The target is an acetyltransferase from Streptomycetaceae.

Target sequence: MTAVSKRVPAAITTERLVLRLFGPGDADDRYAYQSLPEVARYLYRPPLTREACAESIAARAGGTDWRADGDSLLLAVCRADEPGVMGEVVLTLRSAHARQAEIGWVFNPRYAGQGYATEAASALISLAFGQLDAHRVFARLDVLNTASVRVCERLGMRREAHLIDNDLDGDRWGSEYVYALLAREWTG

Starting minibinder sequence: MEEYLKKILGSRGLRYLLDIIRAAKKINDSAENYYFEVDKDTRKLVVFLIDKDGKIVFKYTMYF

Predicted structure:
């Protein structure tokens, strides 16, 4: 009997960044941005508590396989030359059959304006199309999240949908864009 | 169960929670079931993963 397990990398290095699994010591840095109302605003949930940050880090401590729908890789984004977590990227296998992956990111606003989200997301998309053999990578984001819209556009993603009033955030109707990219379109 | 949770969390909130539960099940492979408690006054949801004996192997707390 031969068991083949596809191990997803636990770390990726870019020009300026290290993307790595969260550890227990990262909870405070994660809380620093996940607790901010402006960060949670377009995620349609309250800001995270410190406990929620720690609990979700613990949920992901072993990393992930990449074989079944819902498998997800969450990576902390750090500068290579200094300590501290600046944000996170997540890649989720939405259809193993159709090789569809969803990408997301959340960044501490303190580090905005330096292209870090685009650099981190680009590395994760390269992993998705390369080692993980995705056919399509997509992002879903609130239309009012203009910073994330800009990231999708800088990545060369195509806006494939505008879903008007497709969800409720409390008593406010929200709208969503779907951006996507195909493996054959990705140049790195 | 998912319909009830969707009502209180919305589609995005439920998706976030299910992603956490799936991740937690991968590292707590003895987990066989889960249940949740909702307190609407404090707007608090706690999800518990349990093994075959009913022992809690993971807990996740979120607010809505």
């Amino acid at each position: 009997m031969t068991a083949v397990s596809k191990r997803v990398p636990a770390a990726i290095t870019t020009e300026r960044l290290v993307l790595r699994l969260f550890g227990p010591g990262d909870a405070d840095d994660r809380y620093a941005y996940q607790s901010l109302p402006e960060v949670a605003r377009y995620l349609y949930r309250p800001p995270l508590t410190r406990e929620a940050c720690a609990e979700s880090i613990a949920a992901r401590a072993g990393g992930t396989d990449w074989r079944a729908d819902g498998d997800s890789l969450l990576l902390a984004v750090c500068r290579a030359d200094e300590p501290g977590v600046m944000g996170e990227v997540v890649l989720t296998l939405r259809s193993a059959h159709a090789r569809q992956a969803e990408i997301g990111w959340v960044f501490n606003p303190r580090y905005a304006g330096q292209g870090y989200a685009t650099e981190a997301a680009s590395a994760l998309i390269s992993l998705a199309f390369g080692q993980l053999d995705a056919h399509r990578v997509f992002a879903r984001l609130d239309v009012l999240n203009t910073a994330s819209v800009r990231v999708c556009e800088r990545l060369g993603m195509r806006r494939e949908a505008h879903l008007i009033d497709n969800d409720l955030d409390g008593d406010r109707w929200g709208s969503e864009y779907v951006y996507a990219l195909l493996a054959r379109e990705w140049t790195g | 169960m998912e319909e009830y949770l969707k009502k209180i969390l919305g589609s995005r909130g439920l998706r976030y929670l299910l992603d956490i539960i799936r991740a937690a099940k991968k590292i707590n492979d003895s987990a066989e079931n889960y249940y949740f408690e909702v307190d609407k006054d404090t707007r608090k949801l706690v999800v518990f993963l349990i093994d075959k004996d009913g022992k809690i192997v993971f807990k996740y707390t979120m607010y809505f």

All structures and binding outcomes here are computed predictions, not experimental measurements.

## Mutant 1

Problem: The starting binder is the first reference. What does R12A+A23M, in its second helix, do?

Solution: Computed binding goes down, so the reference stays. Arg12 forms salt bridges with target Asp142 and Glu176, hydrogen-bonds to the Tyr42 backbone and rests against Tyr44, while binder Ala23 touches target Ala59. The mutant cannot be placed reliably. Lost charge pairing or crowding by methionine could each be responsible.

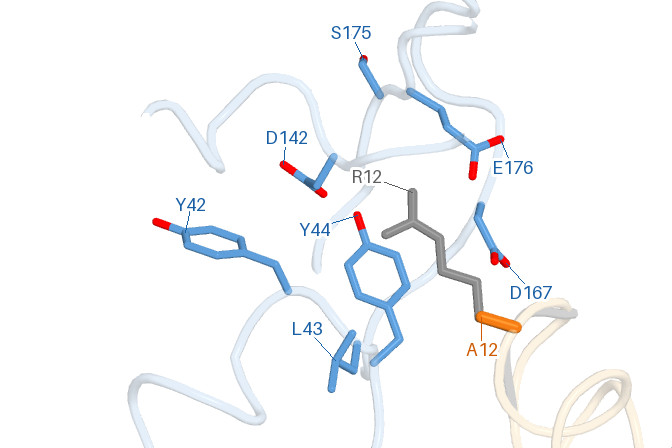
R12A overlaid on the reference pose near target Tyr42, Tyr44, Asp142 and Glu176, with the old side chain gray, the new orange and target residues blue. Only one of the repeated predictions is pictured each time, with dashes for its possible hydrogen bonds; the text counts only contacts that most of the models share.

## Mutant 2

Problem: How does R22H+F58Y+Y60F, spanning the binder's second helix and third strand, fare?

Solution: It is a predicted loss and is dropped. In the reference, Arg22 pairs with target Asp71, and binder Phe58 and Tyr60 lie along the target helix from Ala52 to Ala59. With three mutations and no dependable pose, the cause cannot be assigned.

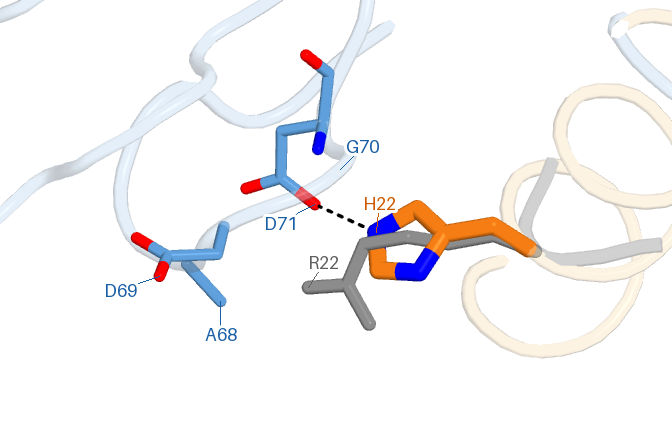
R22H beside target Asp69, Gly70 and Asp71.

## Mutant 3

Problem: What follows from R15E, a charge reversal in the binder's second helix?

Solution: The modelled interface improves, making this the reference. Arg15 sits against target Arg94 and Arg140, positive beside positive, whereas Glu15 forms salt bridges with both. Relieving that repulsion probably explains the gain, even though binder Asp19 loses its own bridge to target Arg94.

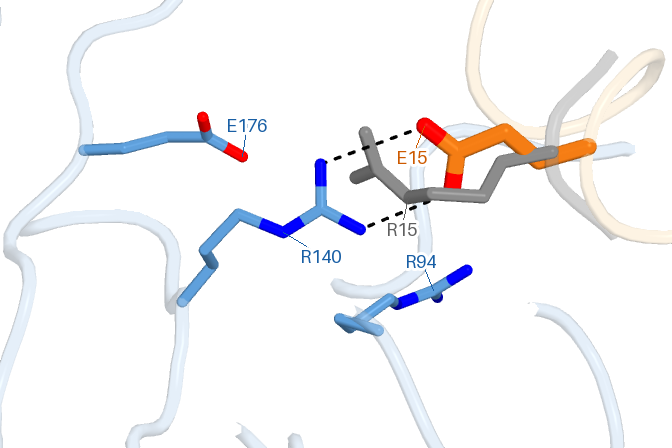
R15E with target Arg94, Arg140 and Glu176.

## Mutant 4

Problem: What happens when the binder takes R22H alone?

Solution: Computed binding goes up, and His22 is kept. It gives up arginine's salt bridge to target Asp71 and hydrogen bond to the Asp69 backbone, but stays against Gly70 and hydrogen-bonds to both the backbone and side chain of Asp71. Binder Asp19 also regains target Arg94. A compact polar ring seems to suit this spot, which casts suspicion on the strand mutations in mutant 2.

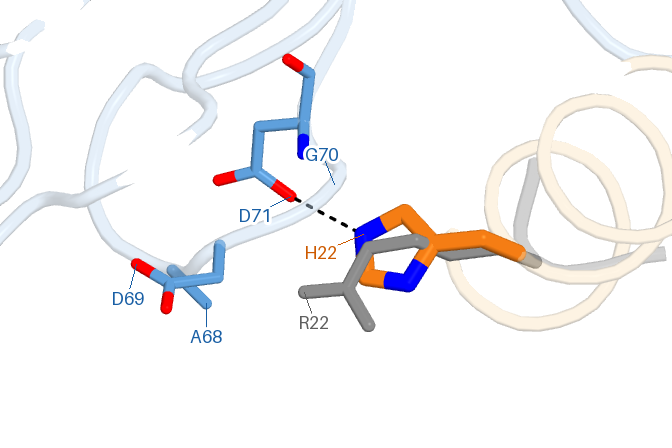
R22H next to target Gly70 and Asp71.

## Mutant 5

Problem: Y16V+Y60R replaces binder tyrosines in the second helix and third strand. What results?

Solution: The predicted loss is large, and both tyrosines stay. Tyr16 lies against target Arg45 and Leu48, while Val16 finds no lasting partner. Tyr60 covers target Ala52, Glu55 and Ser56, while Arg60 offers only a salt bridge to Glu55. The binder also shifts, loosening the hold of His22. Charge pairing apparently cannot replace the broad ring surfaces, though neither mutation is tested alone.

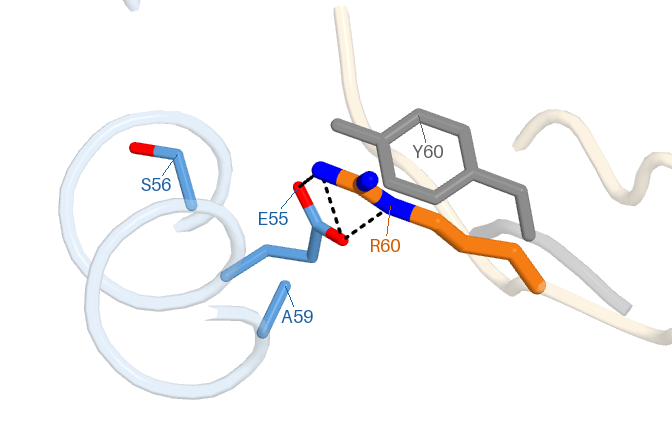
Y60R near target Glu55, Ser56 and Ala59, with the old binder overlaid on the new pose.

## Mutant 6

Problem: How does F58N, in the binder's third strand, compare with the reference?

Solution: The modelled interface deteriorates, so Phe58 remains. Its ring rests on target Ala58 and Ala59, whereas asparagine makes no consistent contact. Binder Ala23 also parts from target Ala59. The target's methyl groups probably favor a broad nonpolar cover over a short amide.

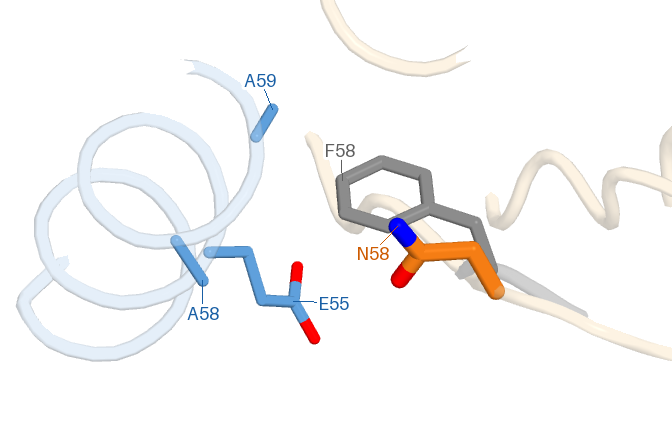
F58N facing target Glu55, Ala58 and Ala59.

## Mutant 7

Problem: G10S+F58Y adds hydroxyl groups to a binder loop and the third strand. What is the effect?

Solution: A predicted gain makes this the reference. Where Gly10 has no stable contact, Ser10 hydrogen-bonds to the target Tyr44 backbone and touches Asp169. Tyr58 keeps a ring on target Ala59, leans on Glu55 and hydrogen-bonds to its backbone. The backbones of binder Ser11 and Arg12 also engage target Asp167. Either mutation, or both, may supply the benefit.

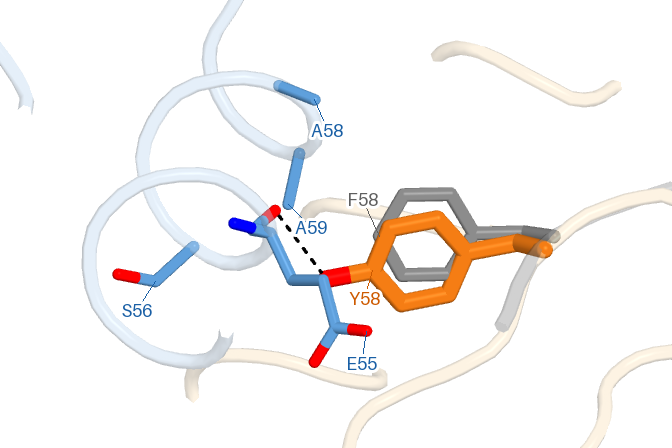
F58Y alongside target Glu55, Ala58 and Ala59.

## Mutant 8

Problem: What does A24Q, in the binder's second helix, do?

Solution: Computed binding goes down sharply, and the mutation is discarded. Ala24 only grazes target Ala59. Gln24 presses against it, binder Ala23 loses contact with it, and binder Ile27 reaches target Ala61. The longer side chain may crowd the closely spaced helices, but these modest changes do not explain so large a loss.

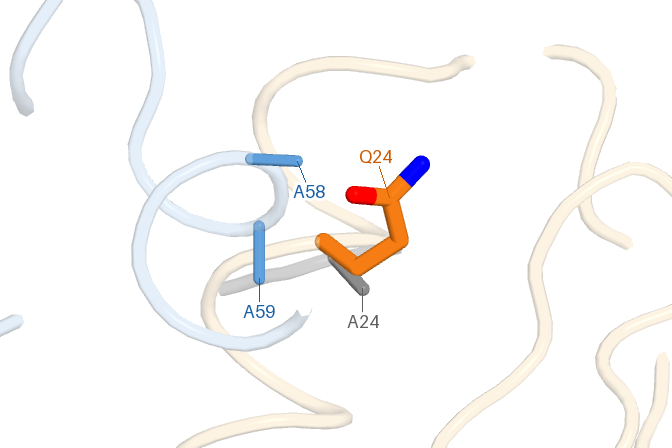
A24Q opposite target Ala58 and Ala59.

## Mutant 9

Problem: How does E15Q+I27N+T61S, across the binder's second helix and third strand, turn out?

Solution: The modelled interface improves, and all three mutations carry forward. In the reference, Glu15 pairs with target Arg140 but also lies near the like-charged Glu102. Neutral Gln15 rests against target Arg94, plausibly avoiding repulsion from either charge.

Asn27 replaces isoleucine's nonpolar contact on target Ala59 with a hydrogen bond to that residue's backbone. Ser61 preserves threonine's bonds to target Glu51 and Glu55 and adds a side-chain bond to Glu55. Their separate contributions are unknown.

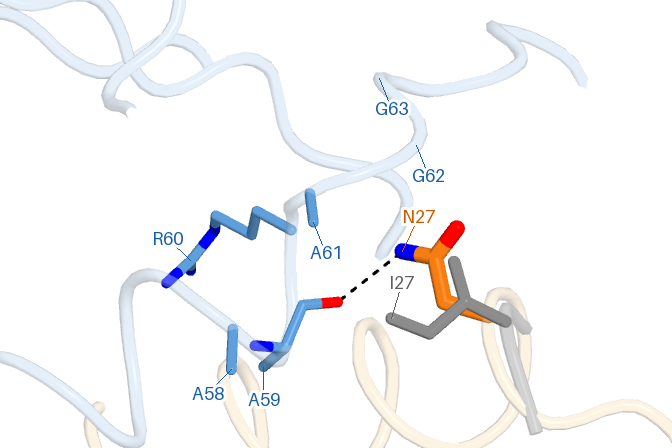
I27N near target Ala59, Arg60 and Ala61.

## Mutant 10

Problem: R12D reverses a charge early in the binder's second helix. What happens?

Solution: The result is a large predicted loss, so Arg12 stays. It lies against target Leu43 and Tyr44, hydrogen-bonds to the Arg140 backbone and pairs with Glu176. With aspartate, no reliable pose emerges. Although target Arg140 offers a positive charge nearby, aspartate is probably too short to reproduce these contacts and may repel Glu176.

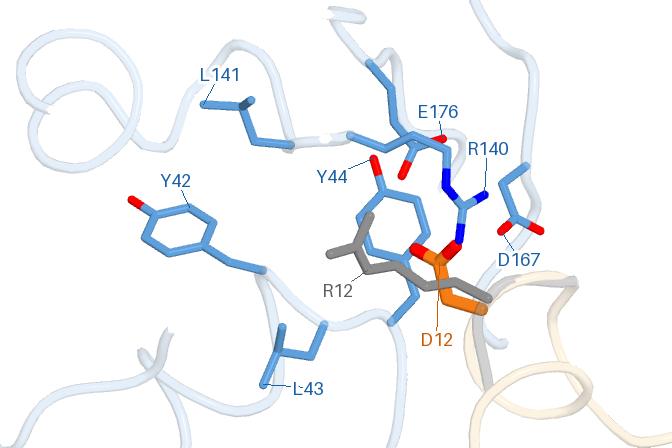
R12D overlaid on the reference pose among target Leu43, Tyr44, Arg140 and Glu176.

## Mutant 11

Problem: What about S10N+R12D+K26Y, in the binder's second helix and the loop before it?

Solution: The modelled interface deteriorates severely, leaving the reference in place. Besides removing Arg12, the mutant puts at risk Ser10's bond to target Tyr44 and eliminates the charge that Lys26 pairs with target Asp71. Its placement is uncertain. R12D alone causes a large loss, so little can be learned about the other two mutations.

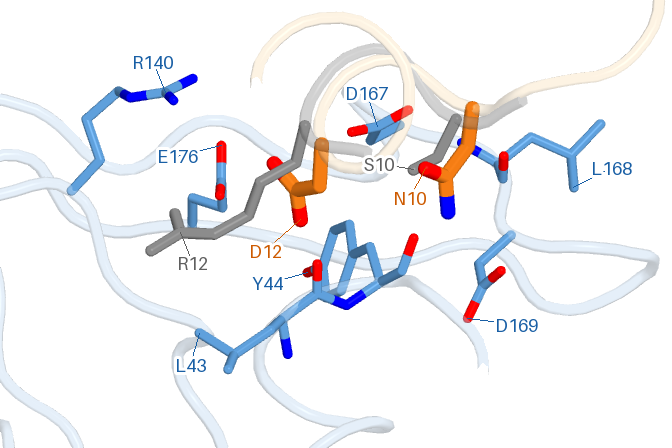
S10N+R12D overlaid on the reference pose near target Tyr44, Asp169 and Glu176.

## Mutant 12

Problem: What is the effect of S11N, at the start of the binder's second helix?

Solution: Computed binding is about the same, and Ser11 is retained. Both residues bond to target Asp167 through their own backbone, which may explain the tolerance. Asn11 adds some contact with that aspartate, while binder Lys59 loses a salt bridge to target Glu51.

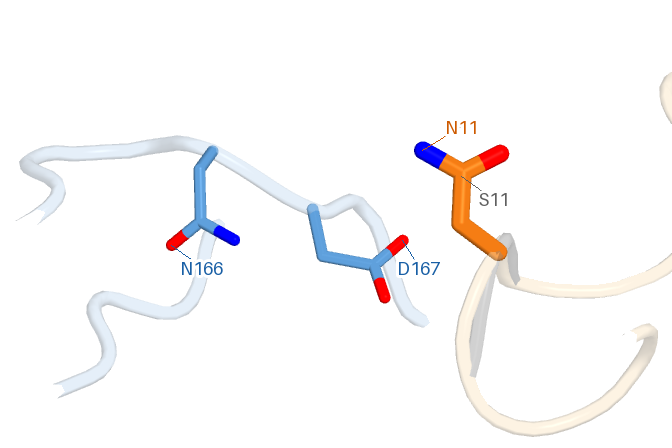
S11N beside target Asn166 and Asp167.

## Mutant 13

Problem: How does Y35K, in the binder's first strand, fare?

Solution: There is no clear predicted gain or loss, and the reference stands. Neither tyrosine nor lysine makes a persistent target contact here, which probably explains why such different chemistry matters so little.

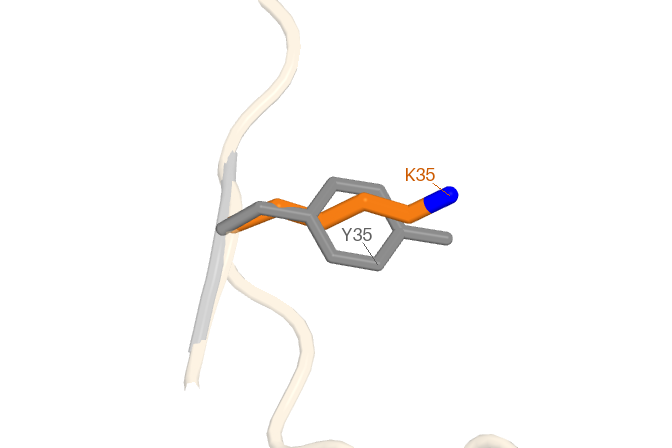
Y35K, with no target residue near enough to be drawn.

## Mutant 14

Problem: R12F+H22F+K26M makes the binder's second helix more hydrophobic. What follows?

Solution: Computed binding goes down steeply, and the mutant is set aside. It has no trustworthy pose. The new side chains cannot reproduce Arg12's salt bridge to target Glu176, or the polar bonds from His22 and Lys26 to target Asp71. These acidic sites likely need polar partners, though no single mutation can be blamed.

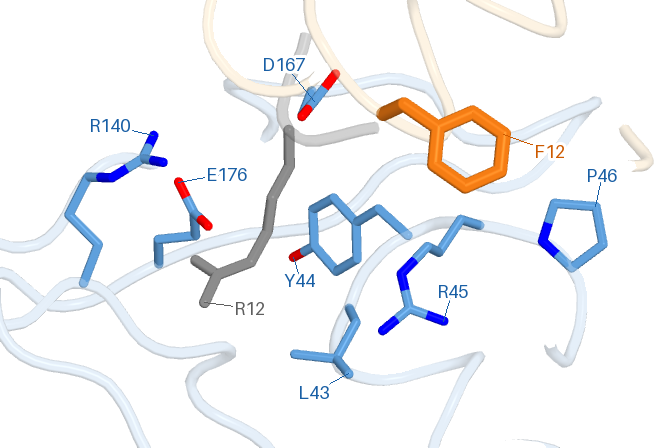
R12F overlaid on the reference pose near target Leu43, Tyr44, Arg140 and Glu176.

## Mutant 15

Problem: What does N27A, late in the binder's second helix, do?

Solution: Computed binding holds roughly steady, and Asn27 stays. Alanine gives up the hydrogen bond to target Ala59 and only brushes that residue, while binder Ala23 and Ala24 lose touch with it. These contacts therefore seem dispensable, suggesting that mutant 9's gain does not depend on the Asn27 bond.

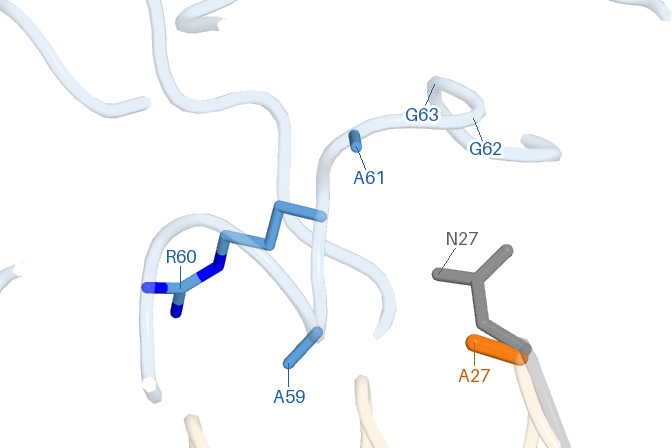
N27A near target Ala59, Arg60 and Ala61.

## What the target favors

The best design is mutant 9, a large predicted gain over the start, from which it differs by G10S+R15Q+R22H+I27N+F58Y+T61S. Its interface is modelled with confidence.

Final sequence: MEEYLKKILSSRGLQYLLDIIHAAKKNNDSAENYYFEVDKDTRKLVVFLIDKDGKIVYKYSMYF

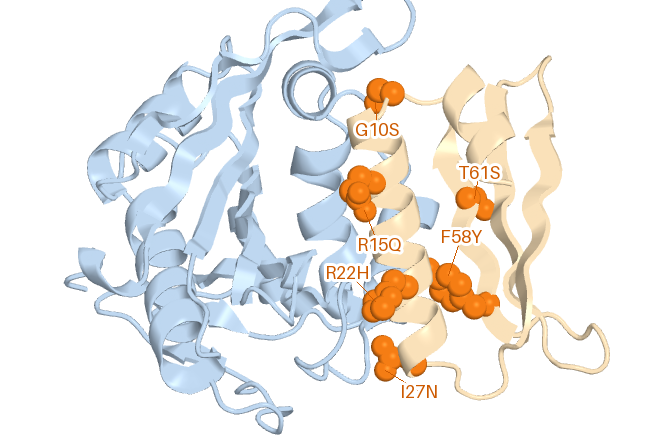
The final complex, with the target pale blue, the binder pale orange and side chains that differ from the start as orange spheres.

Along the binder's second helix, the predictions favor Arg12, whose long, positive side chain reaches target Tyr44 and Glu176. Every mutant that replaces it loses a reliable pose. Position 15, near target Arg94 and Arg140, does better with glutamate than arginine, and holds neutral glutamine in the best design. Target Asp71 is matched by a hydrogen-bonding His22 and a positive Lys26 on the binder, and target Arg94 by binder Asp19.

The predictions also favor aromatic rings: binder Tyr16 against target Arg45 and Leu48, and binder Tyr58 and Tyr60 along the target's alanine-rich helix. Only position 58 is tested alone. Small hydroxyl side chains at binder positions 10 and 61 add hydrogen bonds, though both come with other mutations. Position 24 appears to need a small residue, while positions 11, 27 and 35 tolerate the substitutions tried.

For computed binding, the choices to avoid in the binder are an acid at 12, arginine at 15, glutamine at 24, a short amide at 58, removing the rings at 16 and 60 together, and making 12, 22 and 26 all hydrophobic.